# Mutating a nanobody against an archaeal DUF1257 protein

The target was a DUF1257 domain-containing protein from a Candidatus Bathyarchaeota archaeon, and the sequence used may represent a single domain of it.

Target sequence: MSHYSIYKTKVGNINAELLKQAIASLAREIGAEVVTAVFSWGDQKHDVLTGLKTANLPRGIGFGVDKDGTLTVHGDAYGQHEEFNRIQTLAQNYIKAYKVAQNARALNPRAKMQMTVRQKEVLLEVVI

The binder was a nanobody (VHH) of 123 residues.

Starting sequence: QVQLQESGGGLVQAGGSLRVSCAASGRTSNIFVMAWFRQAPGKEREFLAAMNLNRNTKYGDSVRGRFTISRDYAKNSVDLQLDGLRPEDTAVYYCAAQYHGPNYRDEETYDYWGQGTQVTVSS

Structure prediction before any mutation:
Amino acid sequence: MSHYSIYKTKVGNINAELLKQAIASLAREIGAEVVTAVFSWGDQKHDVLTGLKTANLPRGIGFGVDKDGTLTVHGDAYGQHEEFNRIQTLAQNYIKAYKVAQNARALNPRAKMQMTVRQKEVLLEVVI
Amino acid sequence: QVQLQESGGGLVQAGGSLRVSCAASGRTSNIFVMAWFRQAPGKEREFLAAMNLNRNTKYGDSVRGRFTISRDYAKNSVDLQLDGLRPEDTAVYYCAAQYHGPNYRDEETYDYWGQGTQVTVSS
């Protein structure tokens, strides 16, 4: 029986380019590997737009964008539920903050911004 | 929202080649997979090839080595080069697109379809 799922979050107004950039940035912050495939029960491979892999998330977690610009989460949480849920929550918060940071930089190119990651939370500091 | 338009079909002799193209328009930036299928009269629709945004490709077993999928970024199109054509390759060739791609071969996962382009291979 497959435990692989794709579900839609409430994080909207994103596109594929922004998502790839945000996930690459998050990966650097937390020391995760950026991946383009994740795995489900029985080592079944599933291609994803982007994703993260860590020691505590060995099958990875994937991310995509649906037709209306909403973030989707892809993967198999079975046997890795706690880390999968932590990372998906962190990713959603990071993408929202990343989007705010991009918009702020577009409006004020001299703005300096710092994003800090804690467990599931993201703090964005903007200094003009 | 997304419109797909195939072109490049036609009549060709056995052993010949054709290139079919799929142009995508509308809100295309988030399409993850574009694929080609075909359907011959009286047969079920058959998966031929797919390519995702990360340039990974997959081919149907019956066309491996003869058909090549490629992306033309200048034309915003996904093309299928059909080489070594046989009369049994005669079919309507369809372009399809999806946002999520757990199974490239499953036609039910595709959100958008073109109207098709006819390829006829004479003996």

All structures and binding outcomes described here were computed, not measured. Residues are numbered sequentially along each chain, without an antibody numbering scheme.

The site on the target combined strand residues (including Ile6, Asp47, Val65 and Asp66), loop residues (including Asn15, Thr36, Val48, Leu49 and Lys67) and the helical Ala16 and Lys20. The nanobody approached it with all three binding loops, CDR1, CDR2 and CDR3. Every mutation was in the binder, and each variant was compared with its parent, the best design up to that point.

## Variant 1

Phe32 to Pro in CDR1, together with Leu53 to Tyr in CDR2, produced far looser predicted binding than the parent showed. Phe32 had rested against the target's Asp47, Val48 and Leu49, and Leu53 had also met Leu49. The variant could not be placed reliably on the target. Proline removes the aromatic ring and constrains the backbone, while tyrosine adds bulk, so either could have disturbed this hydrophobic patch. Neither was kept.

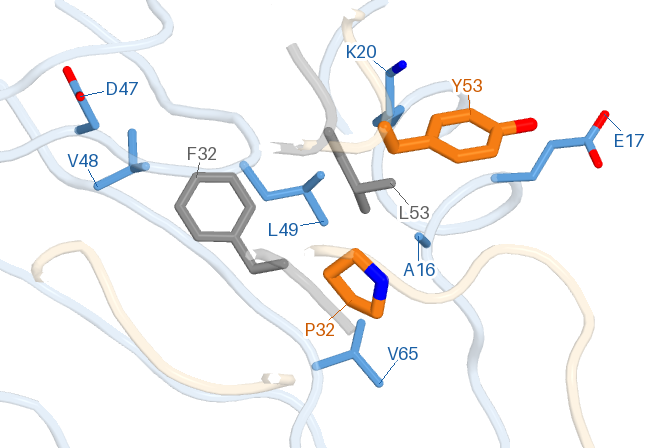
Phe32 to Pro and Leu53 to Tyr, with old side chains in gray, new ones in orange and target residues, including Asp47, Val48 and Leu49, in blue. Only one of the repeated predictions is pictured each time, with dashes for its possible hydrogen bonds; the text follows the consensus of the predictions, so the two can differ.

## Variant 2

For Tyr99 to Gln in CDR3, predicted affinity fell steeply. The tyrosine had lain against the target's Asp66 and Lys67, and without it no trustworthy complex emerged. An aromatic ring offers a broad surface to the hydrocarbon part of a lysine, which a thin, flexible glutamine probably could not match. Tyr99 stayed.

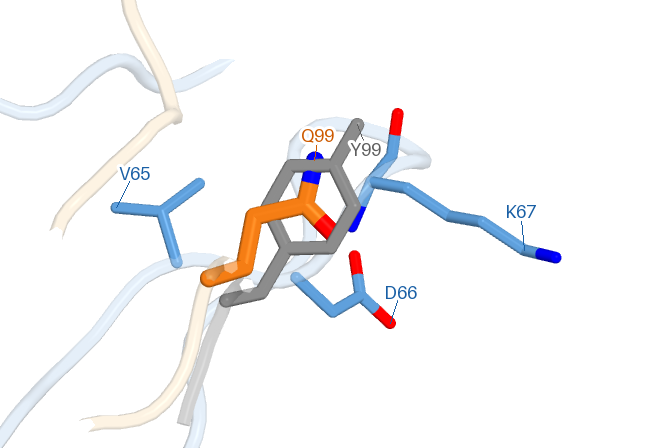
Tyr99 to Gln beside the target's Val65, Asp66 and Lys67.

## Variant 3

When Arg27 to Lys and Phe32 to Gln in CDR1 were introduced with Tyr112 to Pro in CDR3, modelled binding weakened greatly. In the parent, Arg27 had no consistent partner and Tyr112 only grazed the target's Lys67, whereas Phe32 covered target residues Asp47 to Leu49. Losing that ring was the obvious suspect, but three simultaneous mutations and an uncertain binding geometry left the cause open. All three were discarded.

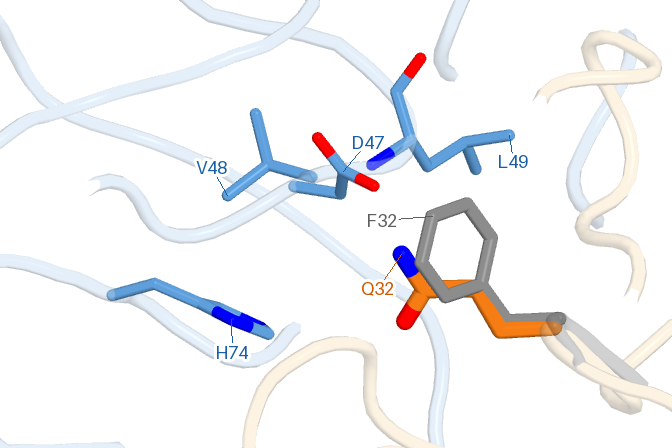
Phe32 to Gln, overlaid on the parent's pose, with the target's Asp47, Val48, Leu49 and His74.

## Variant 4

Relative to the parent, Asn52 to Lys and Leu53 to Ile in CDR2, plus Pro102 to Leu in CDR3, made the predicted interaction much weaker. Asn52 had formed a hydrogen bond with the target's Asp47, while Leu53 and Pro102 had touched its Leu49 and Ile6, respectively. Lysine near aspartate looks attractive, but its long chain may not suit the spacing of an asparagine hydrogen bond. No dependable structure was available to check this, and the parent remained.

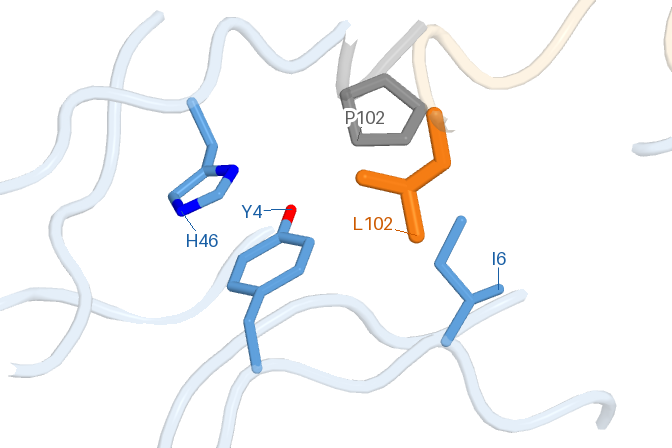
Pro102 to Leu near the target's Tyr4, Ile6 and His46.

## Variant 5

Per the model, binding after His100 to Trp in CDR3 moved downward. Histidine had contacted the target's Ile6, Asp66, Thr72 and His74. Tryptophan held on to the first three but lost His74, so the larger ring gained no new partner and may have fitted this surface less well. His100 was retained.

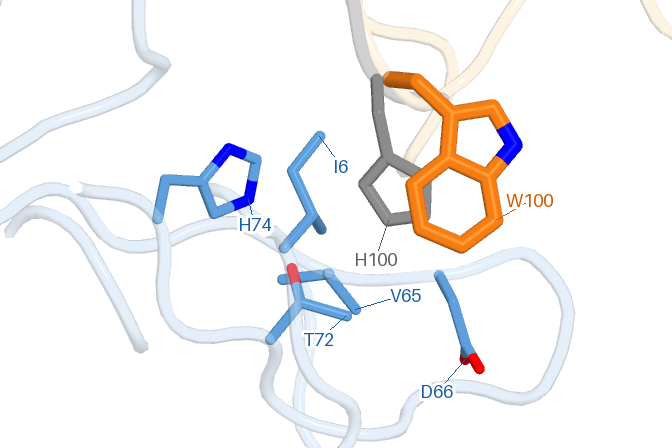
His100 to Trp among the target's Ile6, Asp66, Thr72 and His74.

## Variant 6

The variant combining Asn54 to Leu in CDR2 with Tyr99 to Gly and Pro102 to Gln in CDR3 was dropped, as it was predicted to bind far worse. Asn54 had touched the target's Thr36 and formed hydrogen bonds with its Lys20 and the backbone of Val48 and Leu49. A leucine side chain cannot make such bonds. Glycine also removed the ring beside the target's Lys67, and glutamine put a polar group near its Ile6. Any of these might explain why no convincing complex formed.

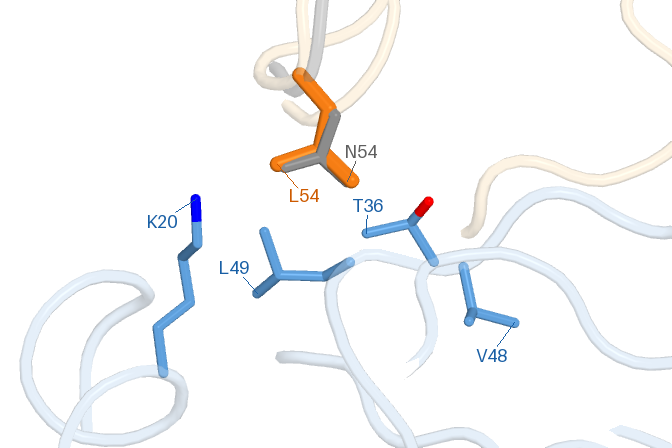
Asn54 to Leu, superimposed on the parent's pose, with the target's Lys20, Thr36, Val48 and Leu49.

## Variant 7

Asn30 to Leu in CDR1 produced much looser computed binding. Asn30 had sat against the target's Asn15 and Val65 and formed a hydrogen bond to the backbone of Ala16. The variant's placement was uncertain, but leucine is close to asparagine in size, which suggested that the polar amide was what mattered. The mutation was not carried forward.

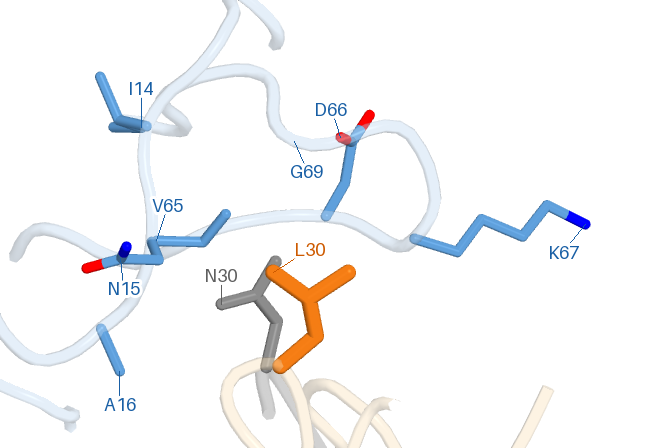
Asn30 to Leu with nearby target residues, including Asn15, Ala16 and Val65.

## Variant 8

For Gln98 to Lys in CDR3, predicted affinity fell. Neither side chain made lasting contact with the target, yet packing suffered elsewhere: the binder's Phe32 and Tyr104 no longer pressed against the target's Asp47, and His100 lost the target's Thr72. The effect was presumably indirect, perhaps through the shape of CDR3. The parent was kept.

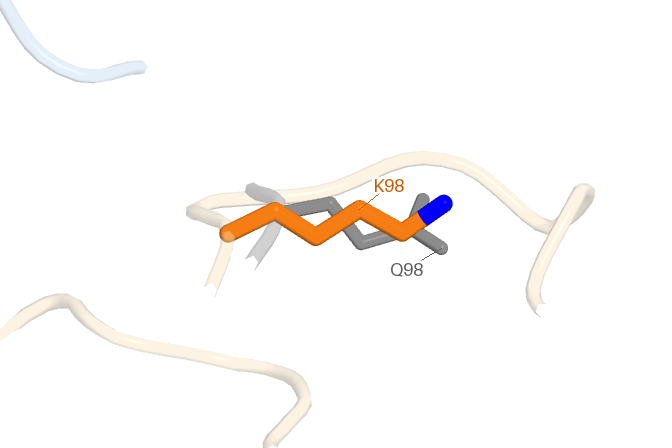
Gln98 to Lys, with no target residue near enough to be drawn.

## Variant 9

With Ser29 to Tyr and Phe32 to Met in CDR1, and Leu53 to Met in CDR2, binding was expected to weaken sharply. Ser29 had merely brushed the target's Asn15 and Ala16, while Phe32 and Leu53 had shared its Leu49. The variant had no reliable bound arrangement and was set aside. Methionines are hydrophobic but may have been too flexible here, or the new tyrosine may have crowded the interface.

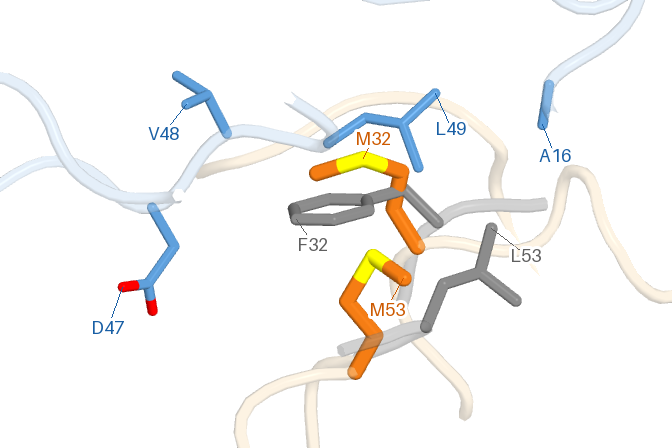
Phe32 to Met and Leu53 to Met near the target's Ala16, Asp47, Val48 and Leu49.

## Variant 10

Relative to the parent, Asn52 to Tyr in CDR2 made the modelled interaction far weaker. The asparagine had formed a hydrogen bond with the target's Asp47, and the tyrosine's contacts could not be established. Tyrosine can also donate a hydrogen bond, but from the far end of a bulky ring, which probably overshot the carboxylate. Asn52 stayed.

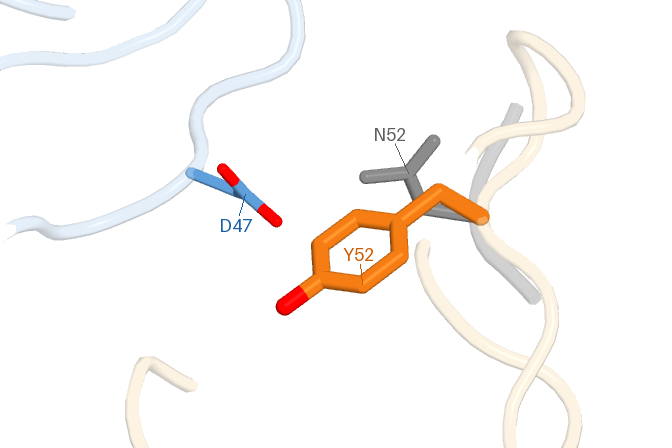
Asn52 to Tyr, laid over the parent's pose, beside the target's Asp47.

## Variant 11

Per the model, binding after Ile31 to Leu in CDR1 and Pro102 to Tyr in CDR3 moved upward. Position 31 had no persistent target contact before or after, and Tyr102 met the target's Ile6 as proline had. The ring may have offered more surface, or removing proline may have relaxed the loop, but the contacts did not explain the gain and neither mutation was tested alone. This variant became the parent.

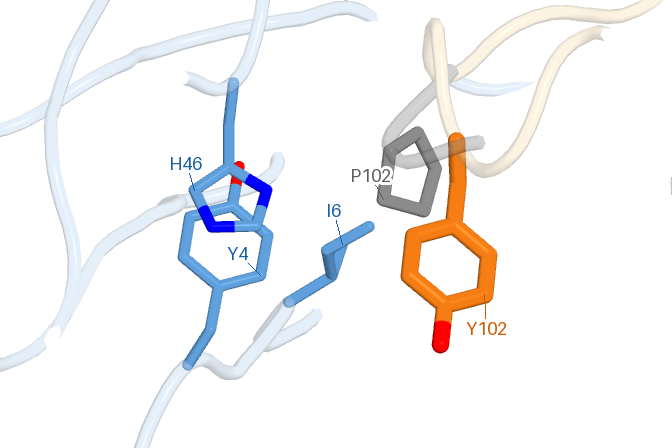
Pro102 to Tyr with the target's Tyr4, Ile6 and His46.

## Variant 12

The Asn56 to Pro variant was one to drop, with far worse predicted binding. This CDR2 asparagine had only skimmed the target's Thr36 and Asp47, yet its replacement left no credible complex. Proline restricts the backbone and lacks an amide hydrogen, so it may have distorted the loop carrying Asn52 and Asn54.

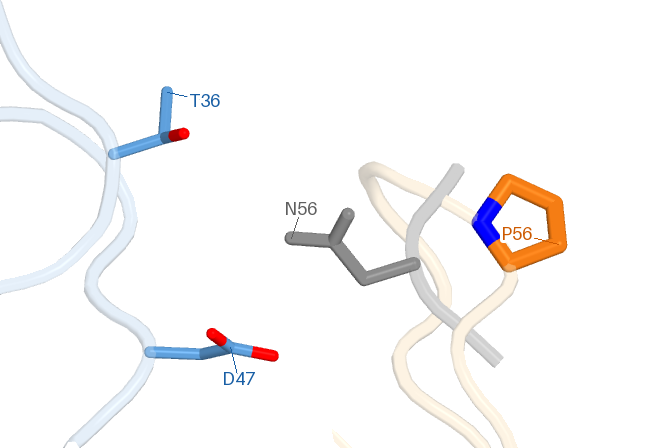
Asn56 to Pro near the target's Thr36 and Asp47.

## Variant 13

Gln98 to Glu, Arg105 to Pro and Glu108 to Lys, all in CDR3, together produced tighter predicted binding. None of these positions engaged the target steadily in either design. Elsewhere, the binder's Asn56 settled against the target's Asp47, His100 gained a hydrogen bond to its Asp66, and Asp111 formed a salt bridge with its Lys67. Altered loop shape or charge distribution could account for this, though no single mutation could be credited. All three passed into the new parent.

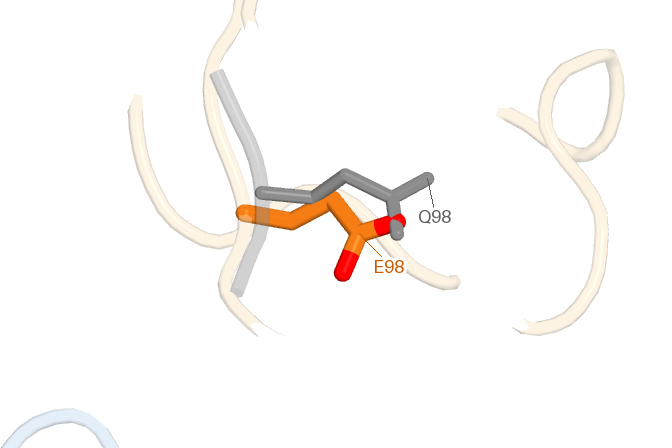
Gln98 to Glu, with no target residue within drawing range.

## Variant 14

For Glu98 to Lys in CDR3, computed affinity rose. Residue 98 still had no stable target partner. The binder's Tyr102 gained contact with the target's His46, while Asn56 lost its packing with the target's Asp47, and His100 lost its hydrogen bond to Asp66 and its contact with His74 on the target. This exchange did not obviously explain the improvement.

Lysine here had been unfavorable in variant 8, where it replaced glutamine in a different background, so its effect seemed to depend on the surrounding sequence. Lys98 was carried forward.

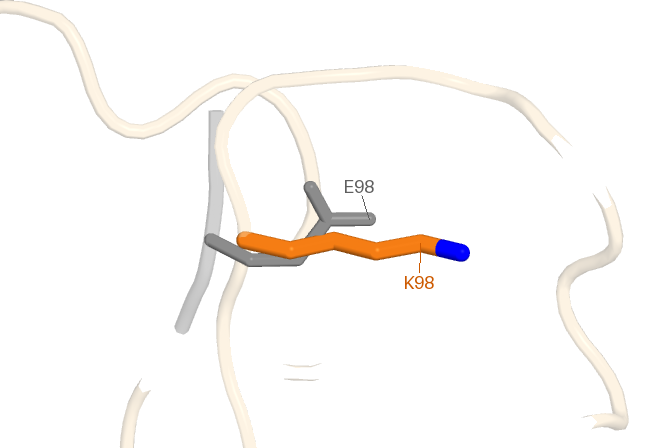
Glu98 to Lys, with no target residue close enough to appear.

## Variant 15

When Phe32 to Tyr was introduced into CDR1, predicted binding weakened drastically. The mutation added only a hydroxyl to the ring that had covered the target's Asp47, Val48 and Leu49, yet the binder could no longer be positioned with confidence. There may have been no room for the hydroxyl, or no partner to compensate for burying it. Phe32 was retained.

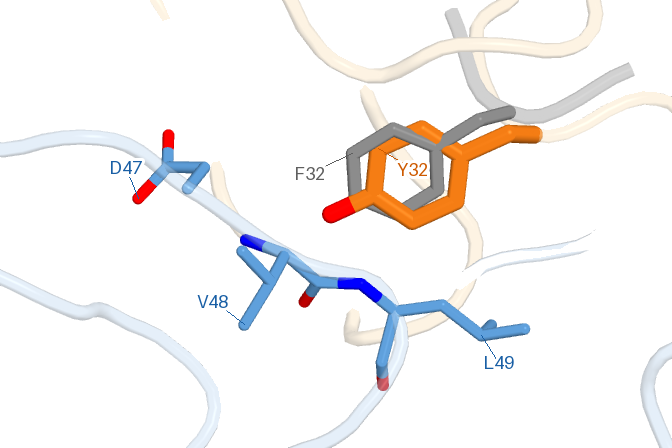
Phe32 to Tyr beside the target's Asp47, Val48 and Leu49.

## Variant 16

Relative to the parent, Arg27 to Phe in CDR1, Leu53 to Ile in CDR2 and Tyr99 to Phe in CDR3 made the predicted interaction weaker. Ile53 still met the target's Leu49, and Phe99 still lay along its Asp66 and Lys67. Position 27 lost only a glancing contact with that lysine. Such similar contacts gave no clear reason for the decline, and the parent stood.

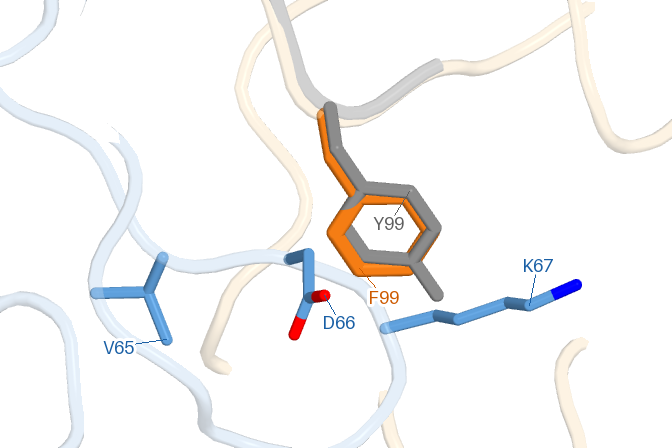
Tyr99 to Phe with the target's Val65, Asp66 and Lys67.

## Variant 17

Per the model, binding after Asn30 to Phe in CDR1 and Asn54 to Tyr in CDR2 moved far downward. Phe30 kept the target's Val65 but lost Asn15 and the hydrogen bond to Ala16. Tyr54 touched the target's Thr36 and Leu49 and kept the backbone bond to Leu49, but lost the bonds to Lys20 and Val48. The binder's Leu53 also came off Leu49, although Tyr112 gained contact with the target's Lys67. Aromatic bulk apparently could not replace well-placed amides, and both mutations were rejected.

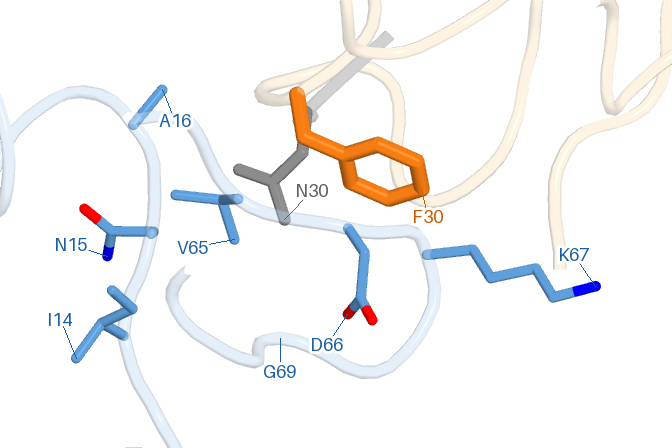
Asn30 to Phe among target residues including Asn15, Ala16 and Val65.

## Variant 18

The variant with Asn54 to Asp in CDR2 and Tyr102 to Trp in CDR3 was discarded, its predicted binding being far poorer. Aspartate might suit the target's Lys20, but it lacks the amide donor that probably served the backbone at Val48 and Leu49. Tyr102 by now rested on the target's Tyr4 and His46, where tryptophan may have been too large. No reliable structure was obtained, and the two effects could not be separated.

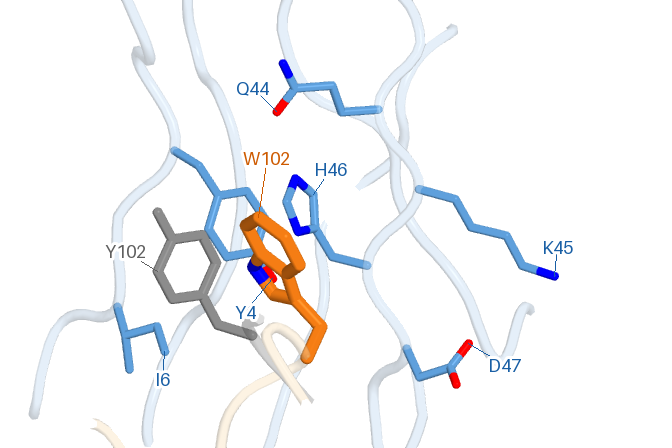
Tyr102 to Trp, overlaid on the parent's pose, with target residues including Tyr4, Ile6 and His46.

## The final design and what the target favored

The best design was variant 14, which had a confidently modelled interface and was predicted to bind far better than the starting nanobody. Its net mutations were Ile31 to Leu, Gln98 to Lys, Pro102 to Tyr, Arg105 to Pro and Glu108 to Lys.

Final sequence: QVQLQESGGGLVQAGGSLRVSCAASGRTSNLFVMAWFRQAPGKEREFLAAMNLNRNTKYGDSVRGRFTISRDYAKNSVDLQLDGLRPEDTAVYYCAAKYHGYNYPDEKTYDYWGQGTQVTVSS

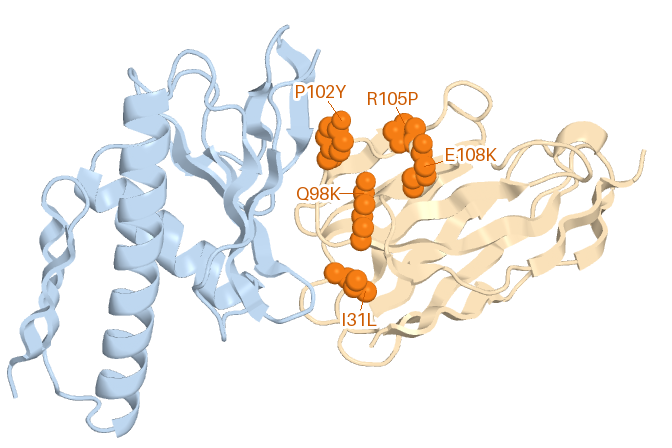
The final complex, with the target in pale blue, the binder in pale orange and side chains that differ from the start as orange spheres.

The predictions favored compact amides at three binder positions: Asn30 for the target's Ala16 backbone, Asn52 for its Asp47, and Asn54 for its Lys20 and the backbone of Val48 and Leu49. Beside them, the nonpolar Phe32 and Leu53 covered the patch around the target's Leu49.

In CDR3, the favored interface used rings. Tyr99 met the target's Asp66 and Lys67, His100 its Ile6, and Tyr102 its Tyr4 and His46. Tyr104, which was never mutated, formed a hydrogen bond with its Asp47. The predicted gains came from variants that preserved the other contact residues while changing position 102 or positions without steady target contact.

The predictions argued most clearly against leucine at binder position 30, tyrosine at 32 or 52, proline at 56, glutamine at 99 and, less strongly, tryptophan at 100, since each was tested alone. Replacements at 53 and 54 also looked best avoided, although they were only ever tried alongside other mutations.